The starting design is a nanobody (VHH) of 123 residues, modelled against arsenate reductase from Rhodobacterales. All structures and binding outcomes described here are computed predictions, with no affinity measurements behind them.

Target sequence: MVIYGLSTCSECRKAQKALEAEGRDVSFRDIRAEPLSEAELAEFITEFGDRLVDRSTNDYRALSAWQKASEVDAQIAAQPKVMARPVVRDGDRLYLGWDAAVQAALSDAPTR

Starting design: DVQLVESGGGLVQPGGSLRLSCAASGFTVSDYSVGWFRQAPGKEREFIGAIYKNSDRAFYAISEKGRFTISRDNSKNTLYLQMNSLRPEDTAVYYCAKIGKDEEKGNMYIDYWGQGTLVTVSS

Residues are numbered sequentially along each chain, not by an antibody scheme. The nanobody surrounds target W66 with framework residues F37 and F47 and CDR3 residues I99, M108 and I110. In CDR2, Y52 and F59 lie against a target helix bearing A74, A77 and A78, while R57 forms a salt bridge with target D73. Framework residues Y60 and I62 make backbone-to-backbone hydrogen bonds with target E71 and A69, respectively.

## Step 1: positions 57 and 108

Changing R to N at position 57 in CDR2 and M to N at position 108 in CDR3 is predicted to weaken binding greatly. R57 touches target E38 and pairs with D73, while M108 rests against target W66, Q67 and A78. The variant cannot be placed reliably on the target. Loss of the charge, the nonpolar surface or both may be responsible, and the starting design remains the running best.

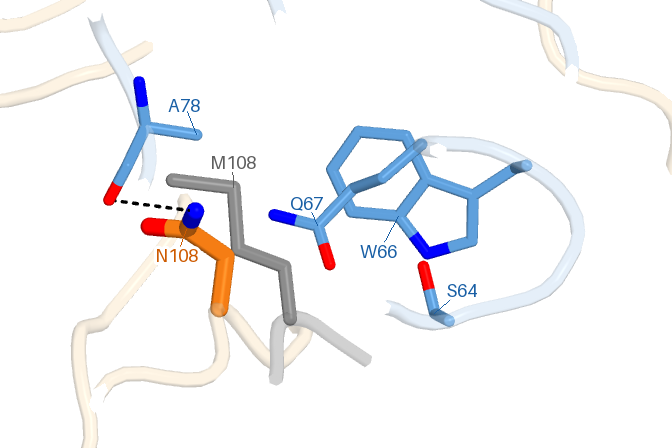
M to N at position 108, with the old side chain in gray, the new one in orange, and target S64, W66, Q67 and A78 in blue. These views use one predicted model apiece and draw its polar contacts as dashes; the text follows the consensus of the predictions, so the two can differ.

## Step 2: position 52

With Y to I at position 52 in CDR2, predicted affinity falls sharply. Y52 covers target A74, A77 and A78 and hydrogen bonds to the A74 backbone, whereas the isoleucine variant has no dependable binding mode. A flat ring probably covers these small alanines better than a branched chain does. The change is dropped.

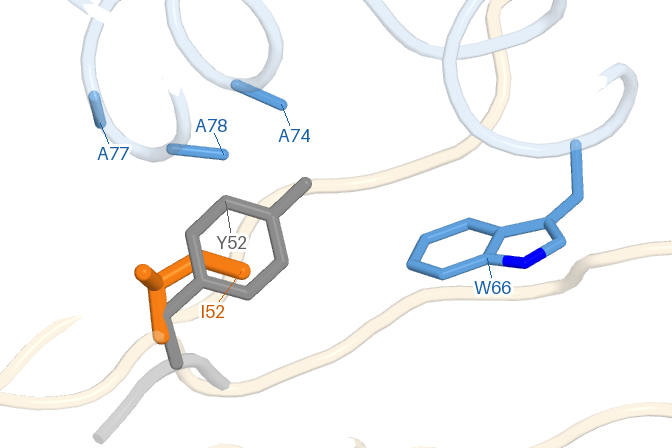
Y to I at position 52, beside target W66, A74, A77 and A78.

## Step 3: position 108

M to F at position 108 is predicted to destabilize the complex severely. Methionine fits against target W66, Q67 and A78, with its backbone bonded to S64 and Q67. No trustworthy arrangement emerges with phenylalanine, which suggests that the site needs a flexible chain as well as a nonpolar one. M108 stays.

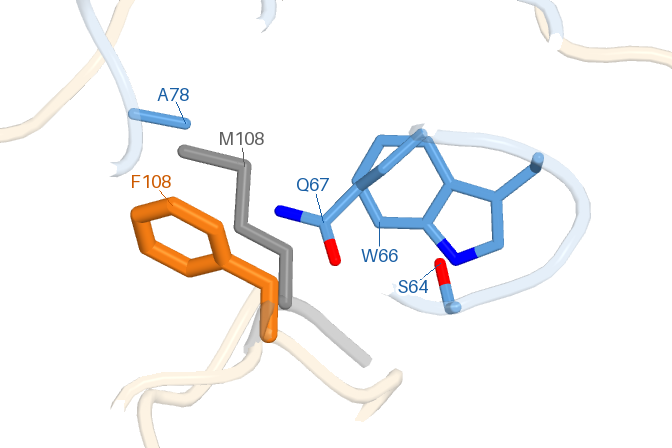
M to F at position 108, near target S64, W66, Q67 and A78.

## Step 4: position 55

S to Y at position 55 in CDR2 is expected to enhance affinity greatly. Serine makes no consistent contact, but tyrosine reaches target E38 and A77 and hydrogen bonds to the backbone of L36. Its ring supplies contact surface while holding a hydroxyl far from the loop.

Nearby, the backbone of binder D56 now bonds to target E38, and binder F59 meets target L41. In CDR3, the K105 backbone gains a bond to target Q79, while M108 gives up its bond to target S64 and its packing against Q67. The wider CDR2 footprint plausibly outweighs these losses. This design becomes the running best.

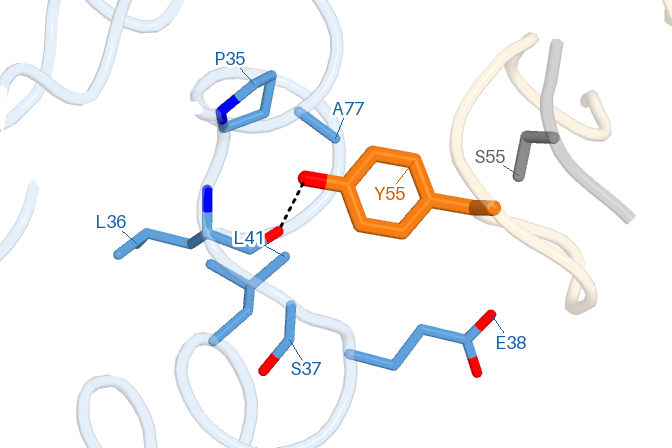
S to Y at position 55, with target P35, L36, S37, E38, L41 and A77.

## Step 5: positions 106 and 110

Combining G to Y at position 106 with I to L at position 110, both in CDR3, is expected to reduce affinity. Y106 keeps the backbone bond to target Q79 and adds contact with R32, but L110 no longer holds against target W66. Hydrogen bonds from binder K101 to target A78 and from binder K105 to target K81 also disappear. Either change could be responsible, and neither is kept.

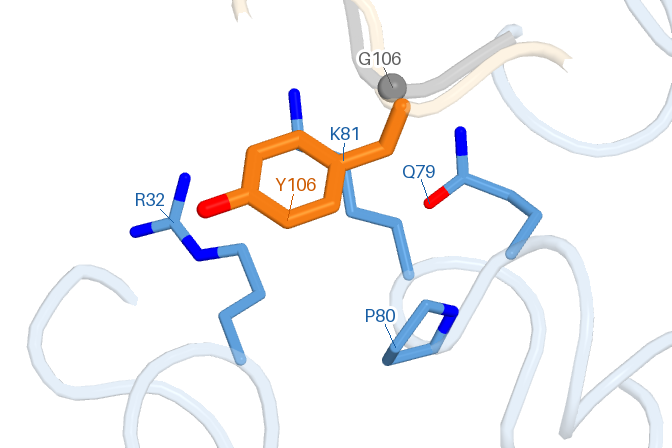
G to Y at position 106, near target R32, Q79, P80 and K81.

## Step 6: position 99

After I to E at position 99 in CDR3, predicted affinity falls steeply. Isoleucine lies against target W66, and glutamate finds no lasting partner. Binder F47 also loses target S70, and the bonds from binder K101 and K105 to target A78 and K81 are lost. A carboxylate is costly to remove from water and probably suits this nonpolar cluster poorly. I99 is retained.

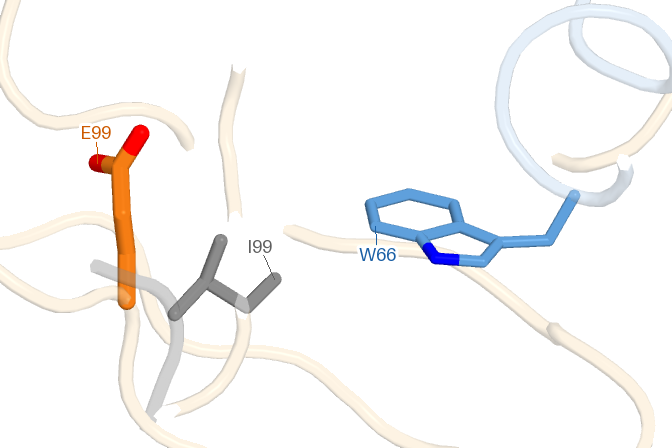
I to E at position 99, beside target W66.

## Step 7: positions 52 and 101

Y to V at position 52, together with K to Y at position 101 in CDR3, is predicted to weaken binding. Of the target alanines covered by Y52, valine reaches only A77. Y101 merely grazes target A78 and Q79, where lysine bonds to the A78 backbone. Binder K105 loses its bonds to target Q79 and K81, although binder M108 regains target Q67. Reduced coverage of the helix may contribute, but the effects cannot be separated. Both changes are discarded.

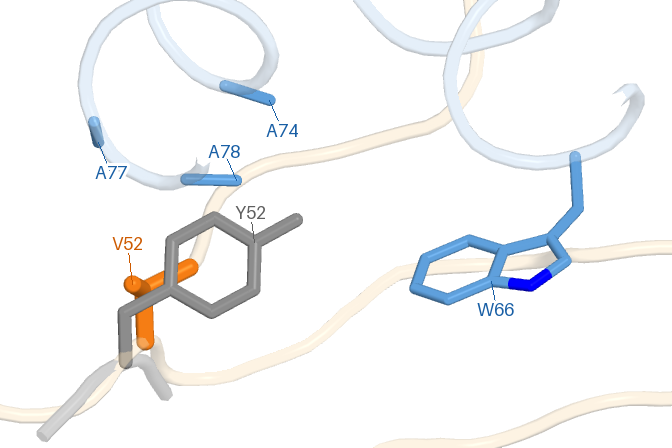
Y to V at position 52, with target W66, A74, A77 and A78.

## Step 8: position 105

K to Q at position 105 in CDR3 leaves predicted affinity about the same. Both residues bond to target Q79 and K81 through their own backbone, which likely explains why the exchange matters little. The running best keeps K105.

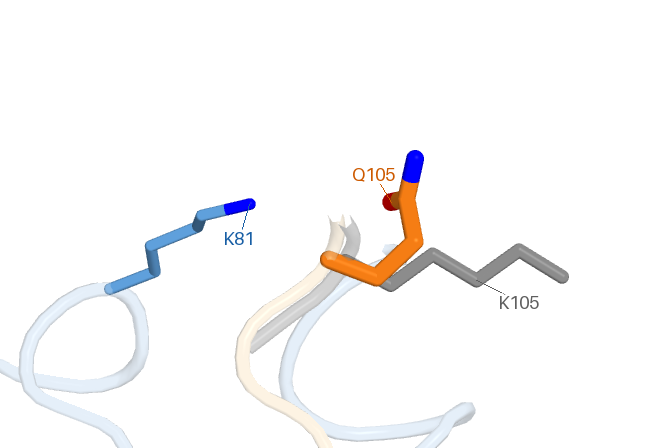
K to Q at position 105, beside target K81.

## Step 9: position 110

I to N at position 110 is predicted to destabilize the complex. Isoleucine sits against target W66, whereas asparagine only skims it. A small polar amide is presumably a poorer neighbour for the indole ring and the nonpolar binder residues around it. The change is not carried forward.

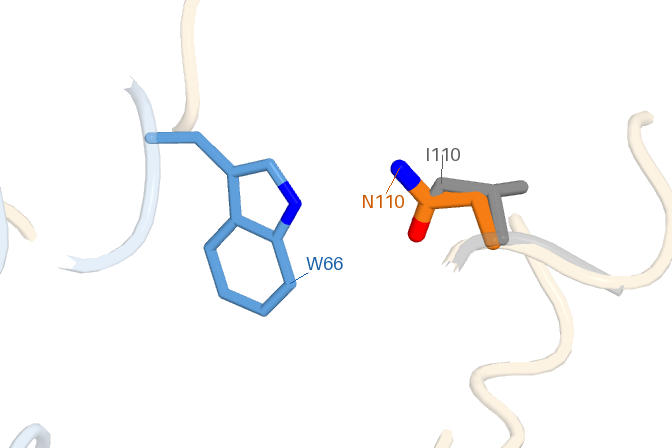
I to N at position 110, next to target W66.

## Step 10: position 99

I to Y at position 99 is expected to reduce affinity substantially. Although larger, tyrosine fails to maintain contact with target W66. Binder N107 and M108 gain contacts with target A78 and A62, respectively, while binder Y60, K101 and K105 lose their bonds to target E71, A78 and K81. This pattern suggests that the ring does not fit and displaces its surroundings. Isoleucine stays.

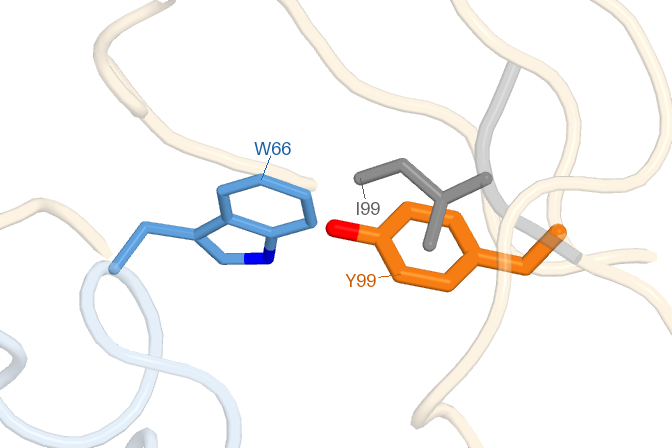
I to Y at position 99, with target W66.

## Step 11: positions 55 and 105

With Y to N at position 55 and K to N at position 105, predicted affinity falls. N55 loses the tyrosine's contacts with target L36, E38 and A77, and N105 keeps the bond to target Q79 but not K81. Binder D56, F59 and G106 also lose contacts with target E38, L41 and Q79, respectively. A bond from binder Y52 to target A74 and a salt bridge from binder R57 to target E38 apparently do not compensate. Neither change is adopted.

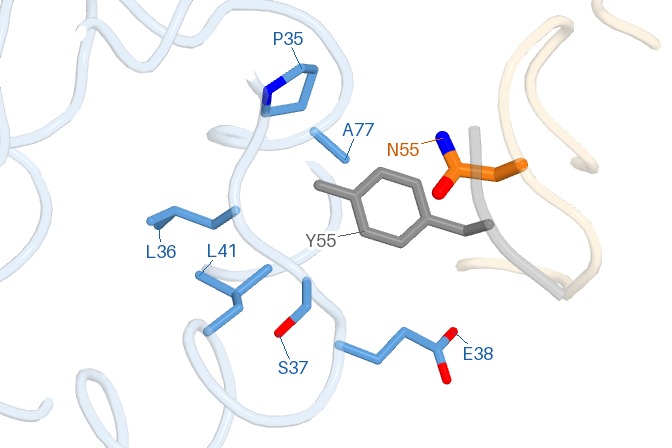
Y to N at position 55, near target P35, L36, S37, E38, L41 and A77.

## Step 12: position 56

D to R at position 56 in CDR2 has little effect on predicted binding. Arginine preserves the backbone bond to target E38 and removes a negative charge from its vicinity, and the backbone of binder R57 gains a bond to the same glutamate. The contacts look favorable and do not explain the neutral result. D56 remains.

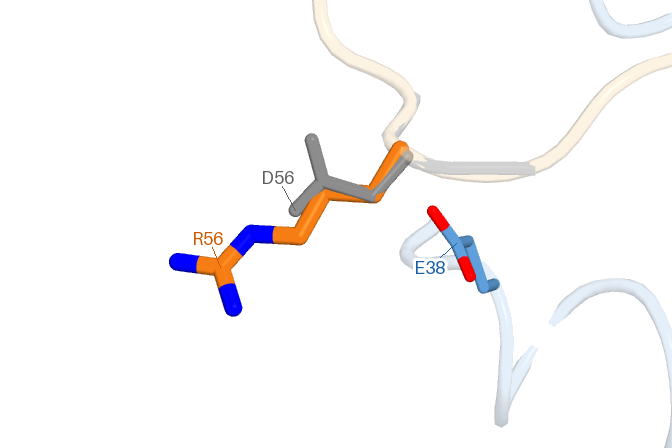
D to R at position 56, beside target E38.

## Step 13: positions 52 and 105

Y to F at position 52 with K to S at position 105 is predicted to strengthen binding. F52 still covers target A74, A77 and A78 and now also touches W66, while S105 retains the backbone bonds to target Q79 and K81. Y52 makes no steady hydrogen bond to the target in the running best, so removing its hydroxyl may cost little and let the ring settle toward the tryptophan. Neither change is tested alone, however. Both enter the new running best, alongside Y55.

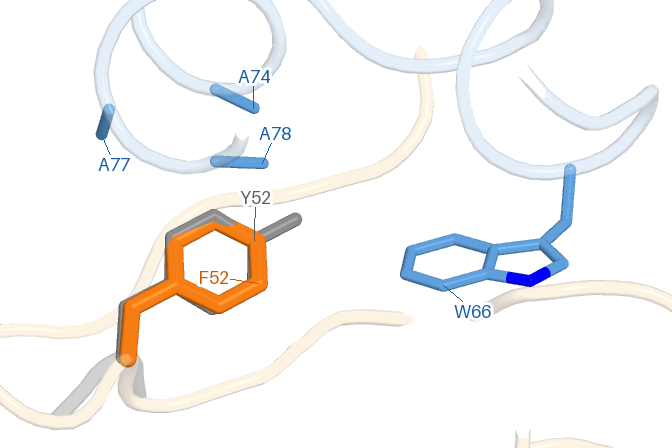
Y to F at position 52, with target W66, A74, A77 and A78.

## Step 14: positions 52 and 55

F to Y at position 52 and Y to G at position 55 are together predicted to destabilize the complex strongly. Y52 bonds to the backbone of target A74 but loses W66, and G55 has no side chain to reach target L36, E38 or A77. Binder F59 loses target L41, and binder S105 its bond to target K81. The size of the drop is consistent with the importance of Y55 in step 4, though both changes may contribute. The running best stands.

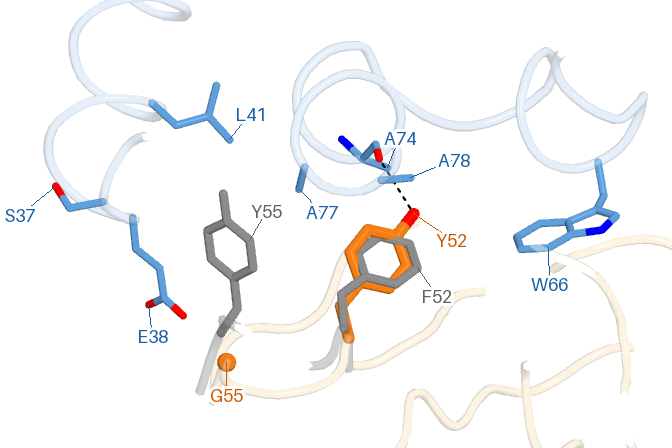
F to Y at position 52 and Y to G at position 55, with target S37, E38, L41, W66, A74, A77 and A78.

## Step 15: positions 52 and 105

Pairing F to I at position 52 with S to Y at position 105 is expected to reduce affinity. I52 keeps the target alanines but not W66, and Y105 bonds to target Q79 but not K81. Binder N107 also loses a bond to target Q79, while binder Y55 gains contact with target L41. Losses in either loop could account for the result, and the pair is set aside.

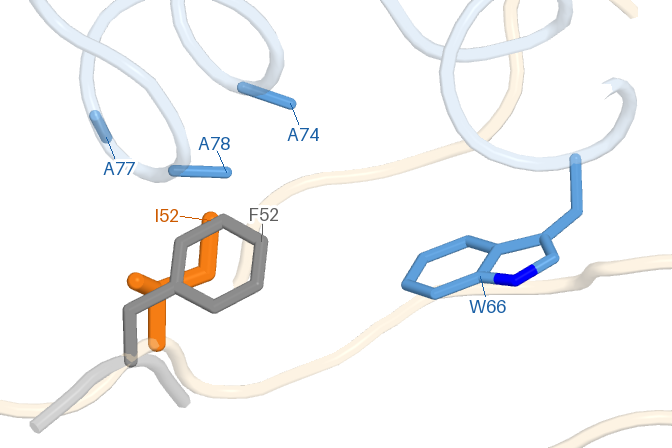
F to I at position 52, near target W66, A74, A77 and A78.

## Step 16: position 99

I to L at position 99 leaves the predicted stability of the complex essentially unchanged. Leucine, similar in size and equally nonpolar, maintains contact with target W66. Binder I110 loses its own contact with that ring at no evident cost, so lost contact alone may not explain step 9. The running best keeps I99.

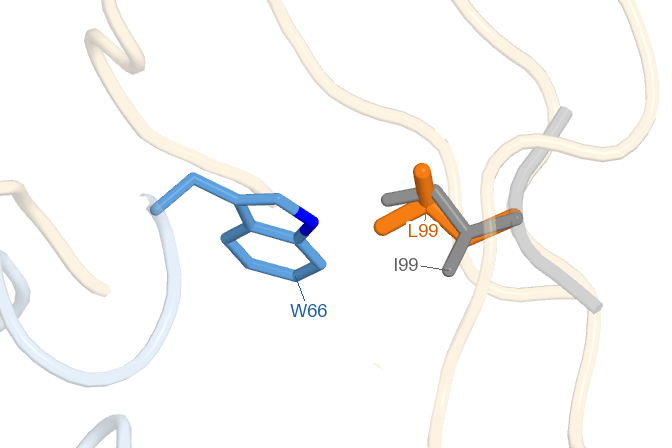
I to L at position 99, beside target W66.

## Step 17: positions 101 and 104

With K to T at position 101 and E to L at position 104, both in CDR3, predicted affinity holds roughly steady. T101 loses the lysine's bond to the backbone of target A78, while L104 bonds through its backbone to target R32, as glutamate does. Neither original side chain appears essential, unless the effects cancel. The changes are not kept.

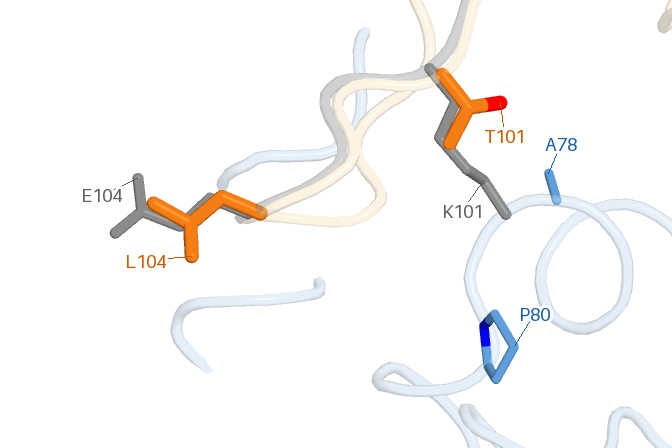
K to T at position 101 and E to L at position 104, with target A78 and P80.

## The final design

The best design overall comes from step 13 and carries Y to F at position 52, S to Y at position 55 and K to S at position 105. Its predicted binding is much stronger than that of the starting design, and its interface is modelled with confidence.

Final design: DVQLVESGGGLVQPGGSLRLSCAASGFTVSDYSVGWFRQAPGKEREFIGAIFKNYDRAFYAISEKGRFTISRDNSKNTLYLQMNSLRPEDTAVYYCAKIGKDEESGNMYIDYWGQGTLVTVSS

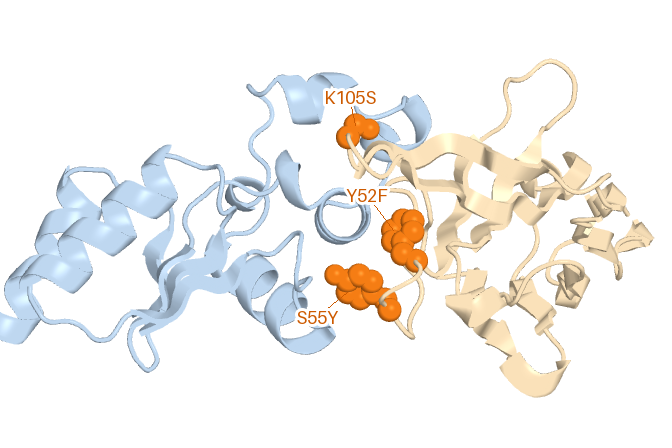
The whole final complex, with the target in pale blue, the binder in pale orange and the side chains that differ from the start as orange spheres.

The predictions favor a nonpolar enclosure for target W66, formed here by binder F37, F47, F52, I99, M108 and I110. Position 99 accepts isoleucine or leucine, but not glutamate or tyrosine. Methionine is preferred to phenylalanine at 108, and isoleucine to asparagine at 110, so fit appears to matter along with hydrophobicity.

Along the target's alanine-rich helix, the predictions favor aromatic CDR2 residues. Tyrosine at 55, which bridges target A77, E38 and the L36 backbone, gives the clearest single gain. Designs with a ring at 52 fare better than those with a branched aliphatic chain. The salt bridge from binder R57 to target D73, the helix contacts of binder F59 and the framework backbone bonds all persist, though none is tested alone.

Binder residues 103 to 106 meet target R32, Q79 and K81 through their backbone, and lysine, glutamine or serine at 105 preserves that position's bonds. The predictions favor keeping this loop arrangement while avoiding charge or extra bulk at 99, a rigid ring at 108, and small replacements for the aromatic residues at 52 and 55.